# Nanobody variants on a helical face of a response regulatory domain

The nanobody covers a largely helical surface of a response regulatory domain-containing protein from Pseudomonadota. Stretches from near both ends of the target chain meet here, bringing nonpolar side chains together with charged and polar ones. All structures and outcomes below are computed, so each change in binding is a prediction and not a measurement.

Target sequence: MPSTTILVEDSSRIREVLVPSMEELGDMRVIAVAESASEAIVTLARHDAVWQVAVVDLFLREGSGLDVLRAVQHRQAWQRVVVLTNYATAEIRQRCLALGADAVFDKSTELDAFFALCQSYGSA

Starting nanobody: EVQLVESGGGLVQPGRSLTLSCAASGFAVENALMGWYRQAPGKQRELVAAIFREKIRYADSVKGRFTISRDNAKNSIYLQMNSLRPEDTALYYCAAAFFSQWKRYWGQGTQVTVSS

In silico complex, binder last:
Amino acid sequence: MPSTTILVEDSSRIREVLVPSMEELGDMRVIAVAESASEAIVTLARHDAVWQVAVVDLFLREGSGLDVLRAVQHRQAWQRVVVLTNYATAEIRQRCLALGADAVFDKSTELDAFFALCQSYGSA
Amino acid sequence: EVQLVESGGGLVQPGRSLTLSCAASGFAVENALMGWYRQAPGKQRELVAAIFREKIRYADSVKGRFTISRDNAKNSIYLQMNSLRPEDTALYYCAAAFFSQWKRYWGQGTQVTVSS
């Protein structure tokens, strides 16, 4: 079964390619999109009984994806938080993992690994 | 200029086979997420099969009957459709998605009609 997914990504150009690709390659079903940290926090709370994967960009027009990670640090055991962002330096990866992210991927170099991990969530 | 040209559609009897082709120009097929989609009248466009690097994905409804392949030398992808059923009747589209530019392109579609 595809993993029910919330995507936090403010670029419509990226979403137009990324959402179908997540569904095709990641075995995911995107149920909501948020374009800012504050919108993401509300959306994740609204769907708390249902979302299985949150895909979070750190680089948002308003707010930071780190605030989103902080807000969902305490979550259900079946809920995964995956960071997908540009400029995923070692320091940024360490920070995200310390805030409870399950994985961190760079949009430009690690999309294969991102899709593979997400697909593994659907088949578990 | 990116172009995708589908061919190979037609009218066939149930149980028969067809091969769809998608010839690409303006990019190398090995560098994109390539896929076949279909849209039946009154329904949403749905994934049939996709190929990205070494990974292949099929819709559940076509697994075991359809095979996607990629030929880098001919810069093309194919969809071998075996054991065709009336519910496979649809307009079939080739698509390419590029993560370096975050763009997606569609072909014009080729009609497959499965009817006795």

Residues are numbered sequentially along each chain, without an antibody numbering scheme. In the starting model, the binder's CDR3 loop lies against target residues that include Val17 and Leu111, CDR1 meets Ser21 and Leu25, and CDR2 reaches Asp27, Asp112 and Gln119. The binder's framework residues Tyr37 and Leu47 sit against target Glu24. Each candidate is made from the current lead and compared with it, beginning with this design.

## CDR3 and CDR1 over the target helices

The first candidate carries F99H. Binder Phe99, in CDR3, rests against target Val17, Ser21, Leu111 and Phe115. The mutation is predicted to weaken binding. His99 forms a hydrogen bond to Ser21 but loses Val17, and binder Tyr37 and Arg57 lose their packing against target Glu24 and Asp27, respectively. A smaller, polar ring probably suits this mostly nonpolar patch less well, even with the added bond.

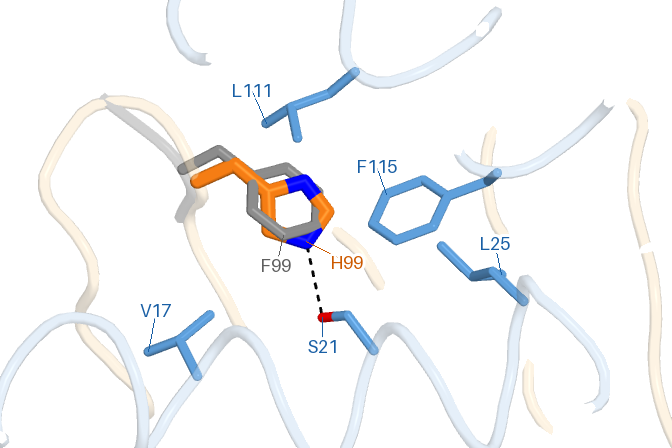
F99H is shown beside target Val17, Ser21, Leu111 and Phe115, with the old side chain gray, the new one orange and target residues blue. These views use one predicted model apiece and draw its polar contacts as dashes; some don't hold up in repeat predictions, and the text doesn't count them.

W102I replaces the CDR3 tryptophan that lies among target Arg13, Ile14, Val17, Leu18, Lys107 and Leu111. Predicted affinity falls sharply, and the model finds no reliable placement for the binder. Isoleucine is also hydrophobic, which suggests that the site needs the breadth of the indole ring to span residues from both ends of the target chain.

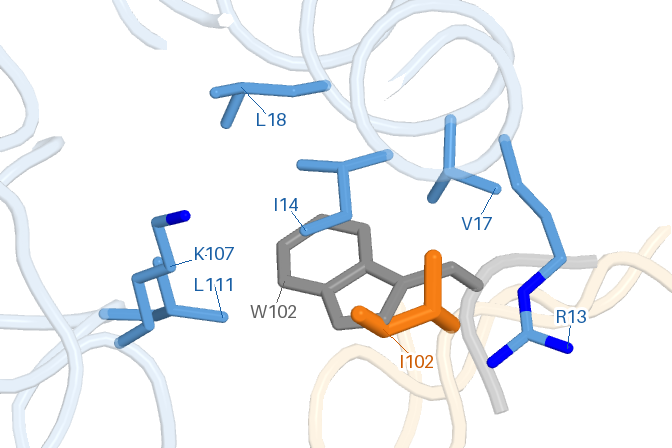
W102I is shown among target Arg13, Ile14, Val17, Leu18, Lys107 and Leu111.

In CDR1, L33I alters a leucine that touches target Ser21 and Leu25. This candidate comes out far behind in the prediction, with an uncertain binding position. The two side chains are the same size, but isoleucine branches closer to the backbone, so the loss may reflect a tight requirement for shape.

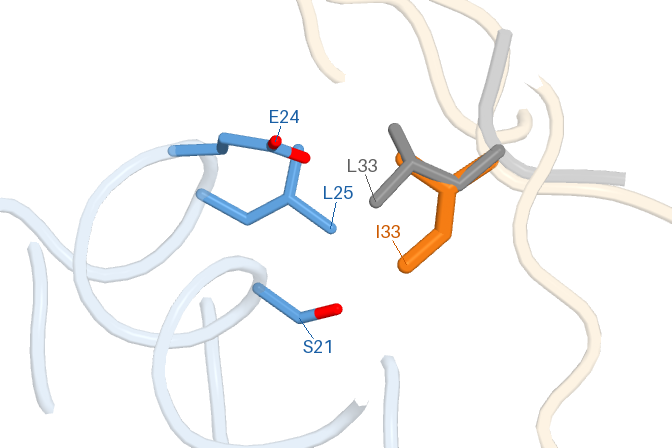
L33I is shown near target Ser21, Glu24 and Leu25.

A28S adds a hydroxyl to a CDR1 alanine that has no consistent contact with the target. Predicted binding is essentially unchanged, and the mutation is not kept. Ser28 also stays clear of the target, which probably explains the tolerance.

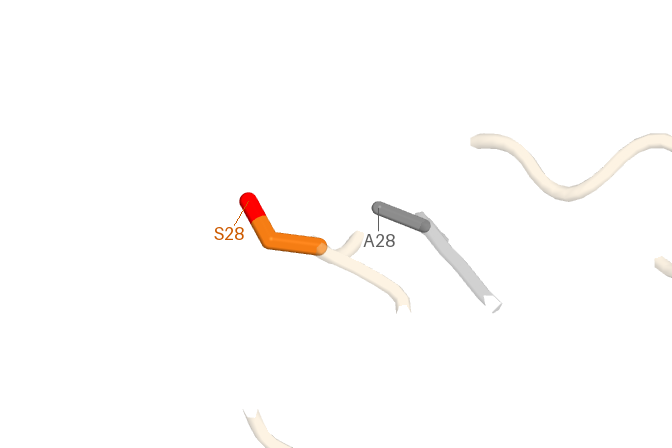
A28S is shown with no target residue close enough to be drawn.

K103E reverses the charge of a CDR3 lysine that only grazes target Val17. The candidate comes out level in the prediction, so the starting design remains the current lead. Glu103 gains a salt bridge to target Arg13, but the attraction may be offset by the cost of drawing both charges away from water.

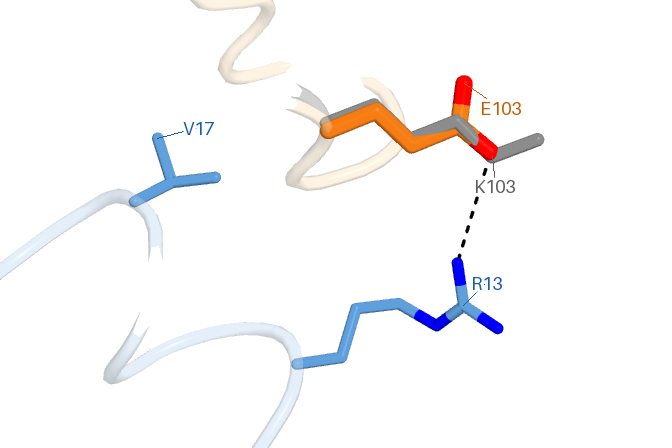
K103E is shown with target Arg13 and Val17.

## CDR3 and its charged surroundings

R53H+F99W+W102I changes both CDR3 aromatics already examined, along with CDR2 Arg53, which lies against target Asp112 and forms a salt bridge with it. The combination is strongly disfavored by the calculation and yields no dependable complex. W102I causes a large loss on its own and could account for this one, leaving the effect of R53H unknown.

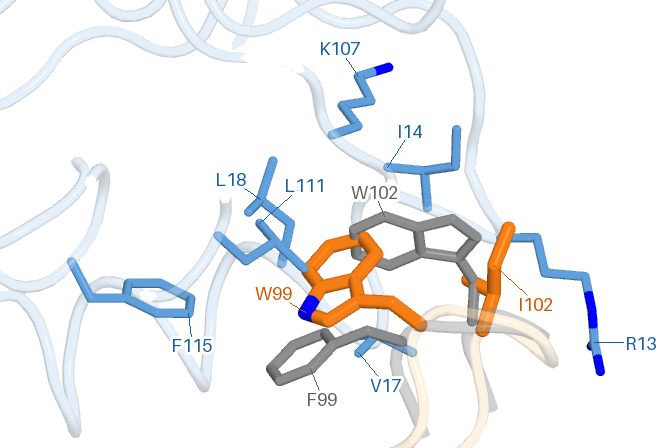
W102I and F99W are shown with target Ile14, Val17, Leu18, Leu111 and Phe115.

A97I+Q101W+W102V lies wholly within CDR3. Binder Ala97 brushes target Val17, Gln101 makes a backbone hydrogen bond to target Arg13, and Trp102 covers the patch around target Ile14 and Leu18. By the model, this candidate is much less likely to bind, and its contacts cannot be assigned. Loss of the indole is a plausible cause, although added bulk at the other positions may contribute.

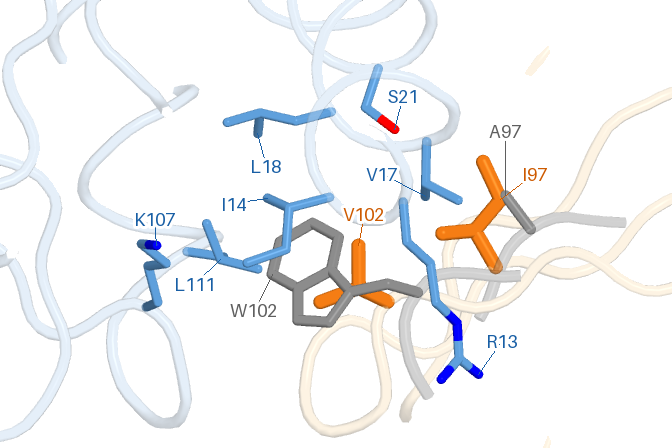
W102V and A97I are shown with target Arg13, Ile14, Val17, Leu18 and Ser21.

Q101Y+K103R+R104Q alters the residues flanking binder Trp102. Besides Gln101 and Lys103, near target Arg13 and Val17, it replaces Arg104, which leans on target Pro20 and forms a salt bridge with Glu24. The set is predicted to weaken binding greatly, and no trustworthy arrangement emerges. Removing the salt bridge or reshaping the loop could be responsible, but the mutations are not tested separately.

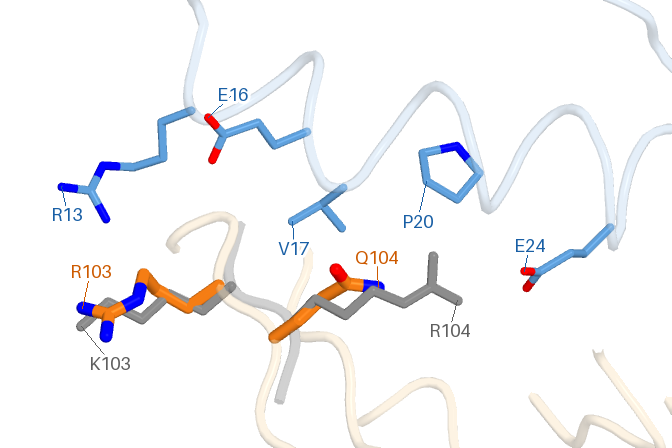
R104Q and K103R are shown with target Arg13, Glu16, Val17, Pro20 and Glu24.

F99W alone enlarges the binder ring that sits against target Val17, Ser21, Leu111 and Phe115. Predicted affinity drops steeply, and the starting design is still the current lead. The model cannot place this variant with confidence. Together with the histidine result, this suggests a space that fits phenylalanine closely in both size and polarity.

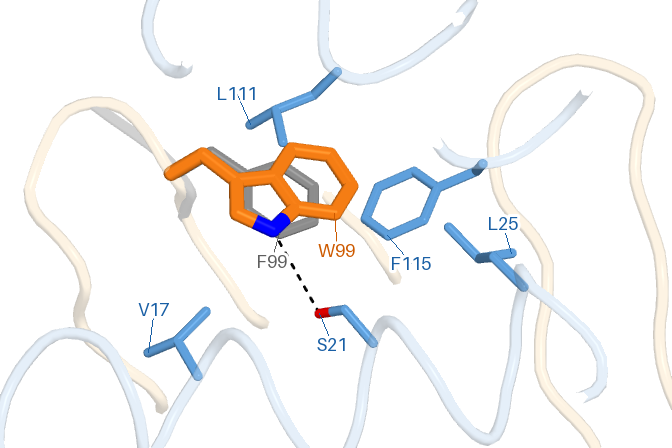
F99W is shown with target Val17, Ser21, Leu25, Leu111 and Phe115.

## CDR2 near target Leu25, and the adjoining CDR3 contacts

R57Y replaces a CDR2 arginine that hydrogen-bonds to the backbone of target Glu24 and lies against Asp27 in a salt bridge. The mutation is predicted to strengthen binding, and this candidate becomes the current lead. Tyr57 gives up those interactions and settles against target Leu25, while binder Phe52 shifts its contact from Leu25 to target Leu111. Better coverage of nonpolar surface may outweigh the lost charge pair in this setting.

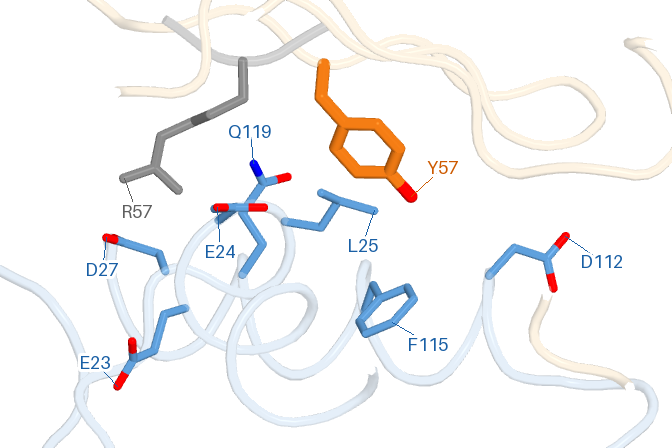
R57Y is shown with target Glu24, Leu25, Asp27, Phe115 and Gln119.

Y57F+F99Y+R104W changes binder Tyr57 on target Leu25, Phe99 in its nonpolar site, and Arg104, the salt-bridge partner of target Glu24. The candidate falls far behind in the prediction. Phe57 touches target Leu25 and Phe115, Tyr99 keeps the old ring's contacts and hydrogen-bonds to target Ser21, and binder Lys55 gains contact with target Ala116. Trp104 rests on target Val17 and cannot pair with Glu24. The missing salt bridge or a hydroxyl in nonpolar surroundings may cost more than the new contacts return, though no single mutation can be blamed.

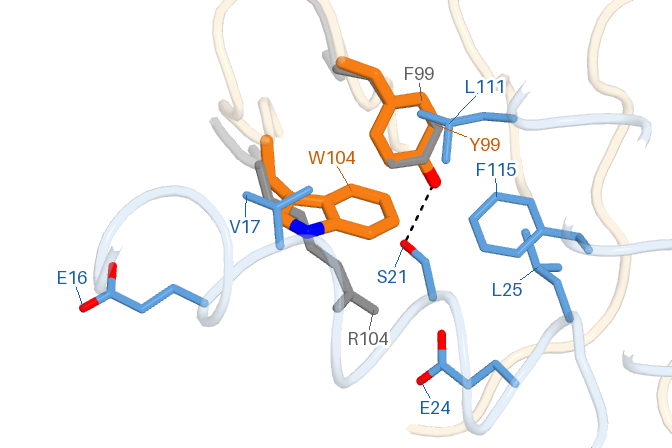
F99Y and R104W are shown with target Val17, Ser21, Glu24, Leu111 and Phe115.

K55V shortens a CDR2 lysine that, in the current lead, makes only marginal contact with target Asp112 and Ala116. Predicted affinity holds about steady, and the current lead keeps Lys55. Val55 fits against target Leu25, Asp112 and Ala116. Binder Ala50 and Phe52 also gain contact with Leu25, and binder Leu33 with target Ser21. The contacts do not explain why this closer fit brings no advantage.

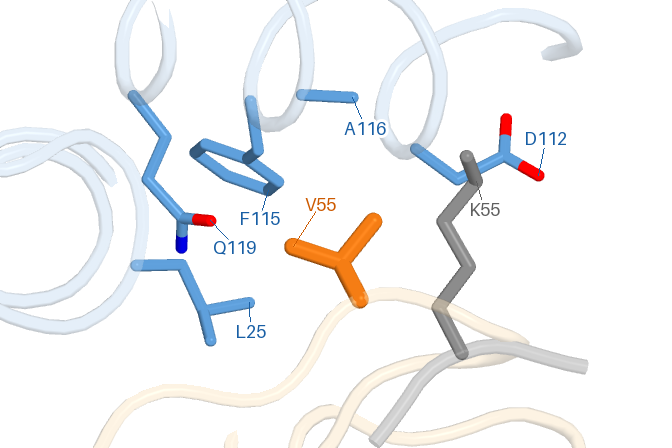
K55V is shown with target Leu25, Asp112, Phe115, Ala116 and Gln119.

W102V puts a small branched residue in place of the CDR3 indole, which here touches target Arg13, Ile14, Val17, Leu18 and Lys107. It is heavily disfavored by the calculation, and the binder has no well-defined position. Like isoleucine, valine is probably too short to reach across this patch.

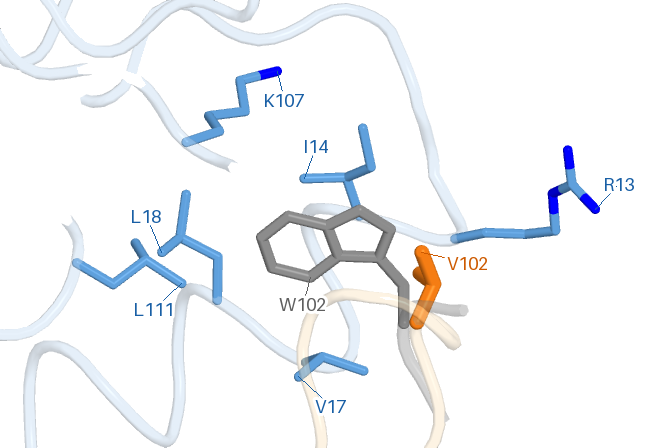
W102V is shown among target Arg13, Ile14, Val17, Leu18, Lys107 and Leu111.

K103W replaces a CDR3 lysine whose positive charge now sits close to that of target Arg13. The candidate is far less likely to bind, by the model, and gives no reliable structure to inspect. Since glutamate is tolerated here in the starting design, the bulk of tryptophan or its effect on the loop is a likelier cause than loss of the positive charge.

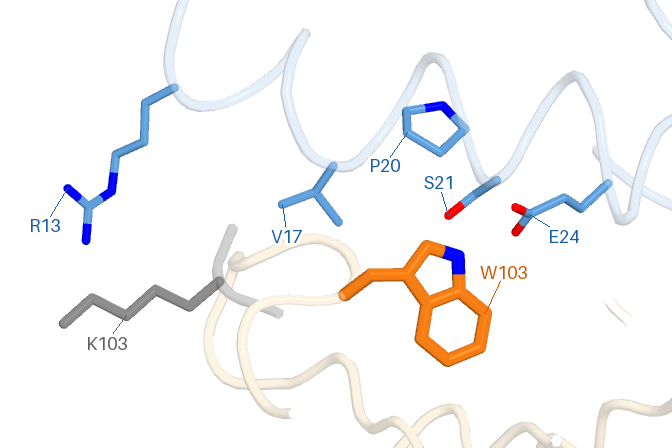
K103W is laid onto the earlier design's pose, beside target Arg13, Val17, Pro20, Ser21 and Glu24.

Y57F alone removes the hydroxyl from the CDR2 tyrosine resting on target Leu25. Predicted affinity falls, and Tyr57 stays in the current lead. Phe57 still touches Leu25 and also reaches target Gln119, so lost packing does not account for the result. A polar tip may suit this position, although no hydrogen bond from the tyrosine to the target is seen.

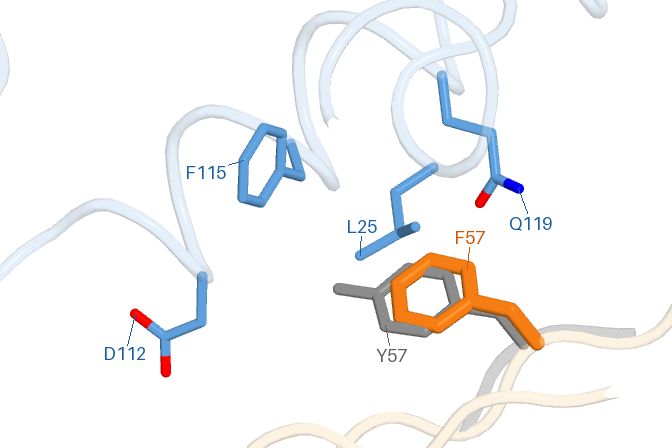
Y57F is shown with target Leu25, Asp112, Phe115 and Gln119.

## CDR3 around target Val17, and CDR2 toward Ala116

K55R+F99A+W102E changes binder Lys55, at the fringe of target Asp112 and Ala116, together with the two CDR3 rings that share target Val17. The combination is predicted to weaken binding severely and leaves the complex unresolved. Alanine removes most of one nonpolar side chain, and glutamate brings a charge to the largely nonpolar site of the other. Either could be damaging, and the effect of K55R cannot be separated from theirs.

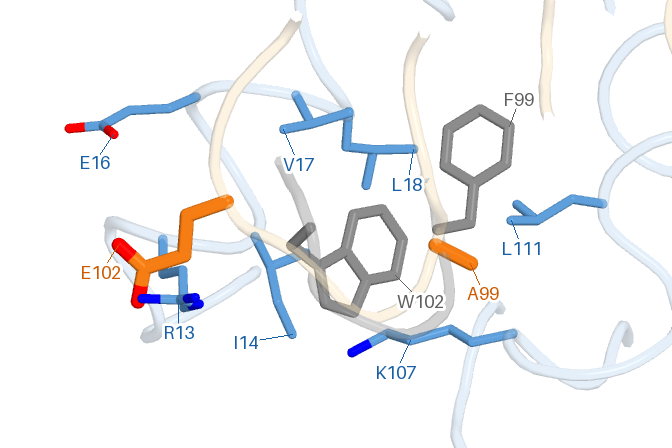
W102E and F99A are laid onto the earlier design's pose, near target Arg13, Ile14, Val17, Leu18 and Leu111.

A97T modestly enlarges the CDR3 alanine that skims target Val17. The candidate comes out ahead in the prediction and becomes the current lead, carrying Thr97 along with Tyr57. Threonine makes only light contact with target Val17 and Ser21. It may fill a small gap or steady the loop, but these contacts alone do not explain the gain.

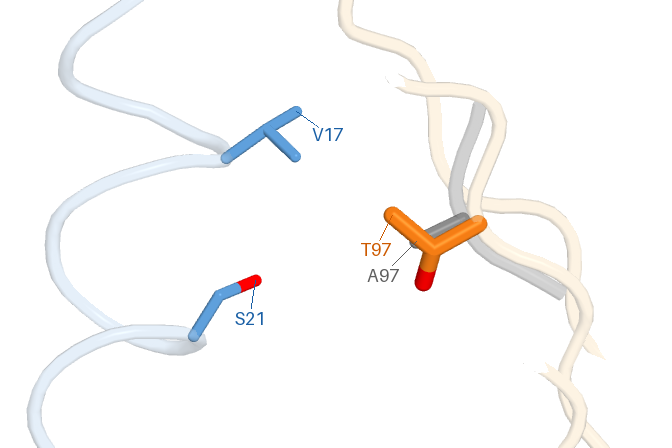
A97T is shown with target Val17 and Ser21.

W102L substitutes leucine for the binder tryptophan, which in this lead contacts target Arg13, Ile14, Val17, Leu18, Lys107 and Leu111. Predicted affinity falls by a wide margin. Leu102 retains Arg13 and Ile14 but loses the rest of the patch. This supports the inference from isoleucine and valine that an aliphatic side chain cannot match the reach of the indole.

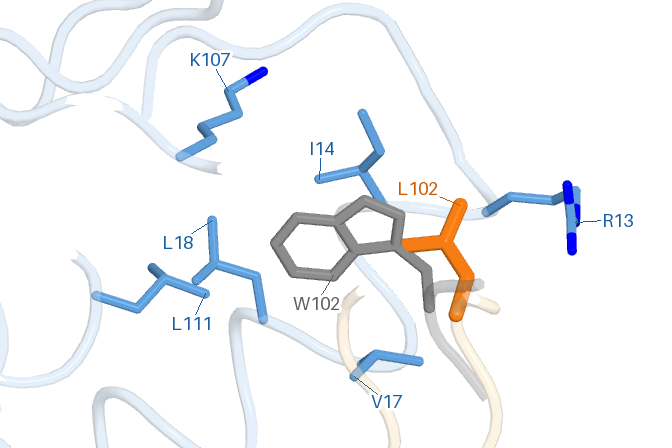
W102L is shown among target Arg13, Ile14, Val17, Leu18, Lys107 and Leu111.

K55V+Y57R+F98I pairs valine at position 55 with the original arginine at 57 and alters a further CDR3 residue. Beforehand, binder Lys55 just reaches target Asp112 and Ala116, Tyr57 lies on target Leu25, and Phe98 has no lasting target contact. The combination is favored by the calculation and becomes the current lead.

Val55 nestles against target Leu25, Asp112, Phe115 and Ala116. Arg57 touches target Leu25 and Asp27, restores the salt bridge to Asp27, and hydrogen-bonds to the backbone of Glu23 and Glu24. Binder Ile56 gains a backbone hydrogen bond to target Gln119, and binder Leu33 regains target Ser21. Valine may cover the nonpolar surface while arginine supplies polar bonds, which would explain why neither is an advantage in its earlier setting. F98I is never tested alone, however, so the gain belongs to the set.

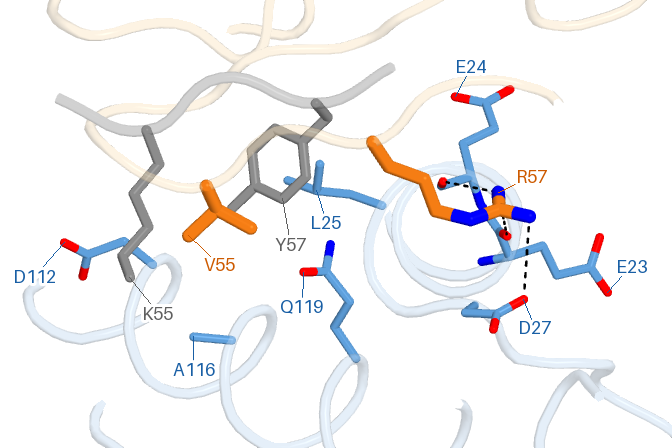
Y57R and K55V are shown with target Glu23, Glu24, Leu25, Asp27, Asp112, Ala116 and Gln119.

## The whole interface

This candidate is the best of the series. It differs from the start by K55V+A97T+F98I, with position 57 back at arginine. It is predicted to bind far more strongly than the starting design, and its interface is modelled with confidence.

Final nanobody: EVQLVESGGGLVQPGRSLTLSCAASGFAVENALMGWYRQAPGKQRELVAAIFREVIRYADSVKGRFTISRDNAKNSIYLQMNSLRPEDTALYYCAATIFSQWKRYWGQGTQVTVSS

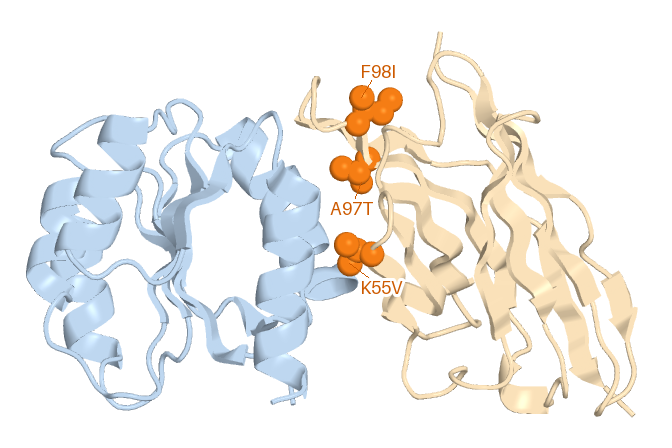
The final complex is shown with the target pale blue, the binder pale orange and the side chains that differ from the start as orange spheres.

The predictions favor a binder that covers the target's nonpolar surface with closely fitted side chains: Trp102 across target Ile14, Val17, Leu18 and Leu111, Phe99 between target Val17 and Phe115, and Leu33 against target Ser21 and Leu25. Around this core, the best model pairs binder Arg53, Arg57 and Arg104 with target Asp112, Asp27 and Glu24, respectively, while framework Tyr37 and Leu47 also hold Glu24. The separate value of Arg53, Arg104 and the framework contacts is untested.

At binder position 57, the calculations prefer tyrosine to arginine or phenylalanine when Lys55 is present, yet favor arginine as part of a set with Val55 and Ile98. They prefer threonine to alanine at 97 and are indifferent to serine at 28 or glutamate at 103. They argue against aliphatic replacements at 102, a larger or more polar ring at 99, isoleucine at 33 and tryptophan at 103. On this surface, the predictions favor preserving the fit of the core over trading it for an extra hydrogen bond.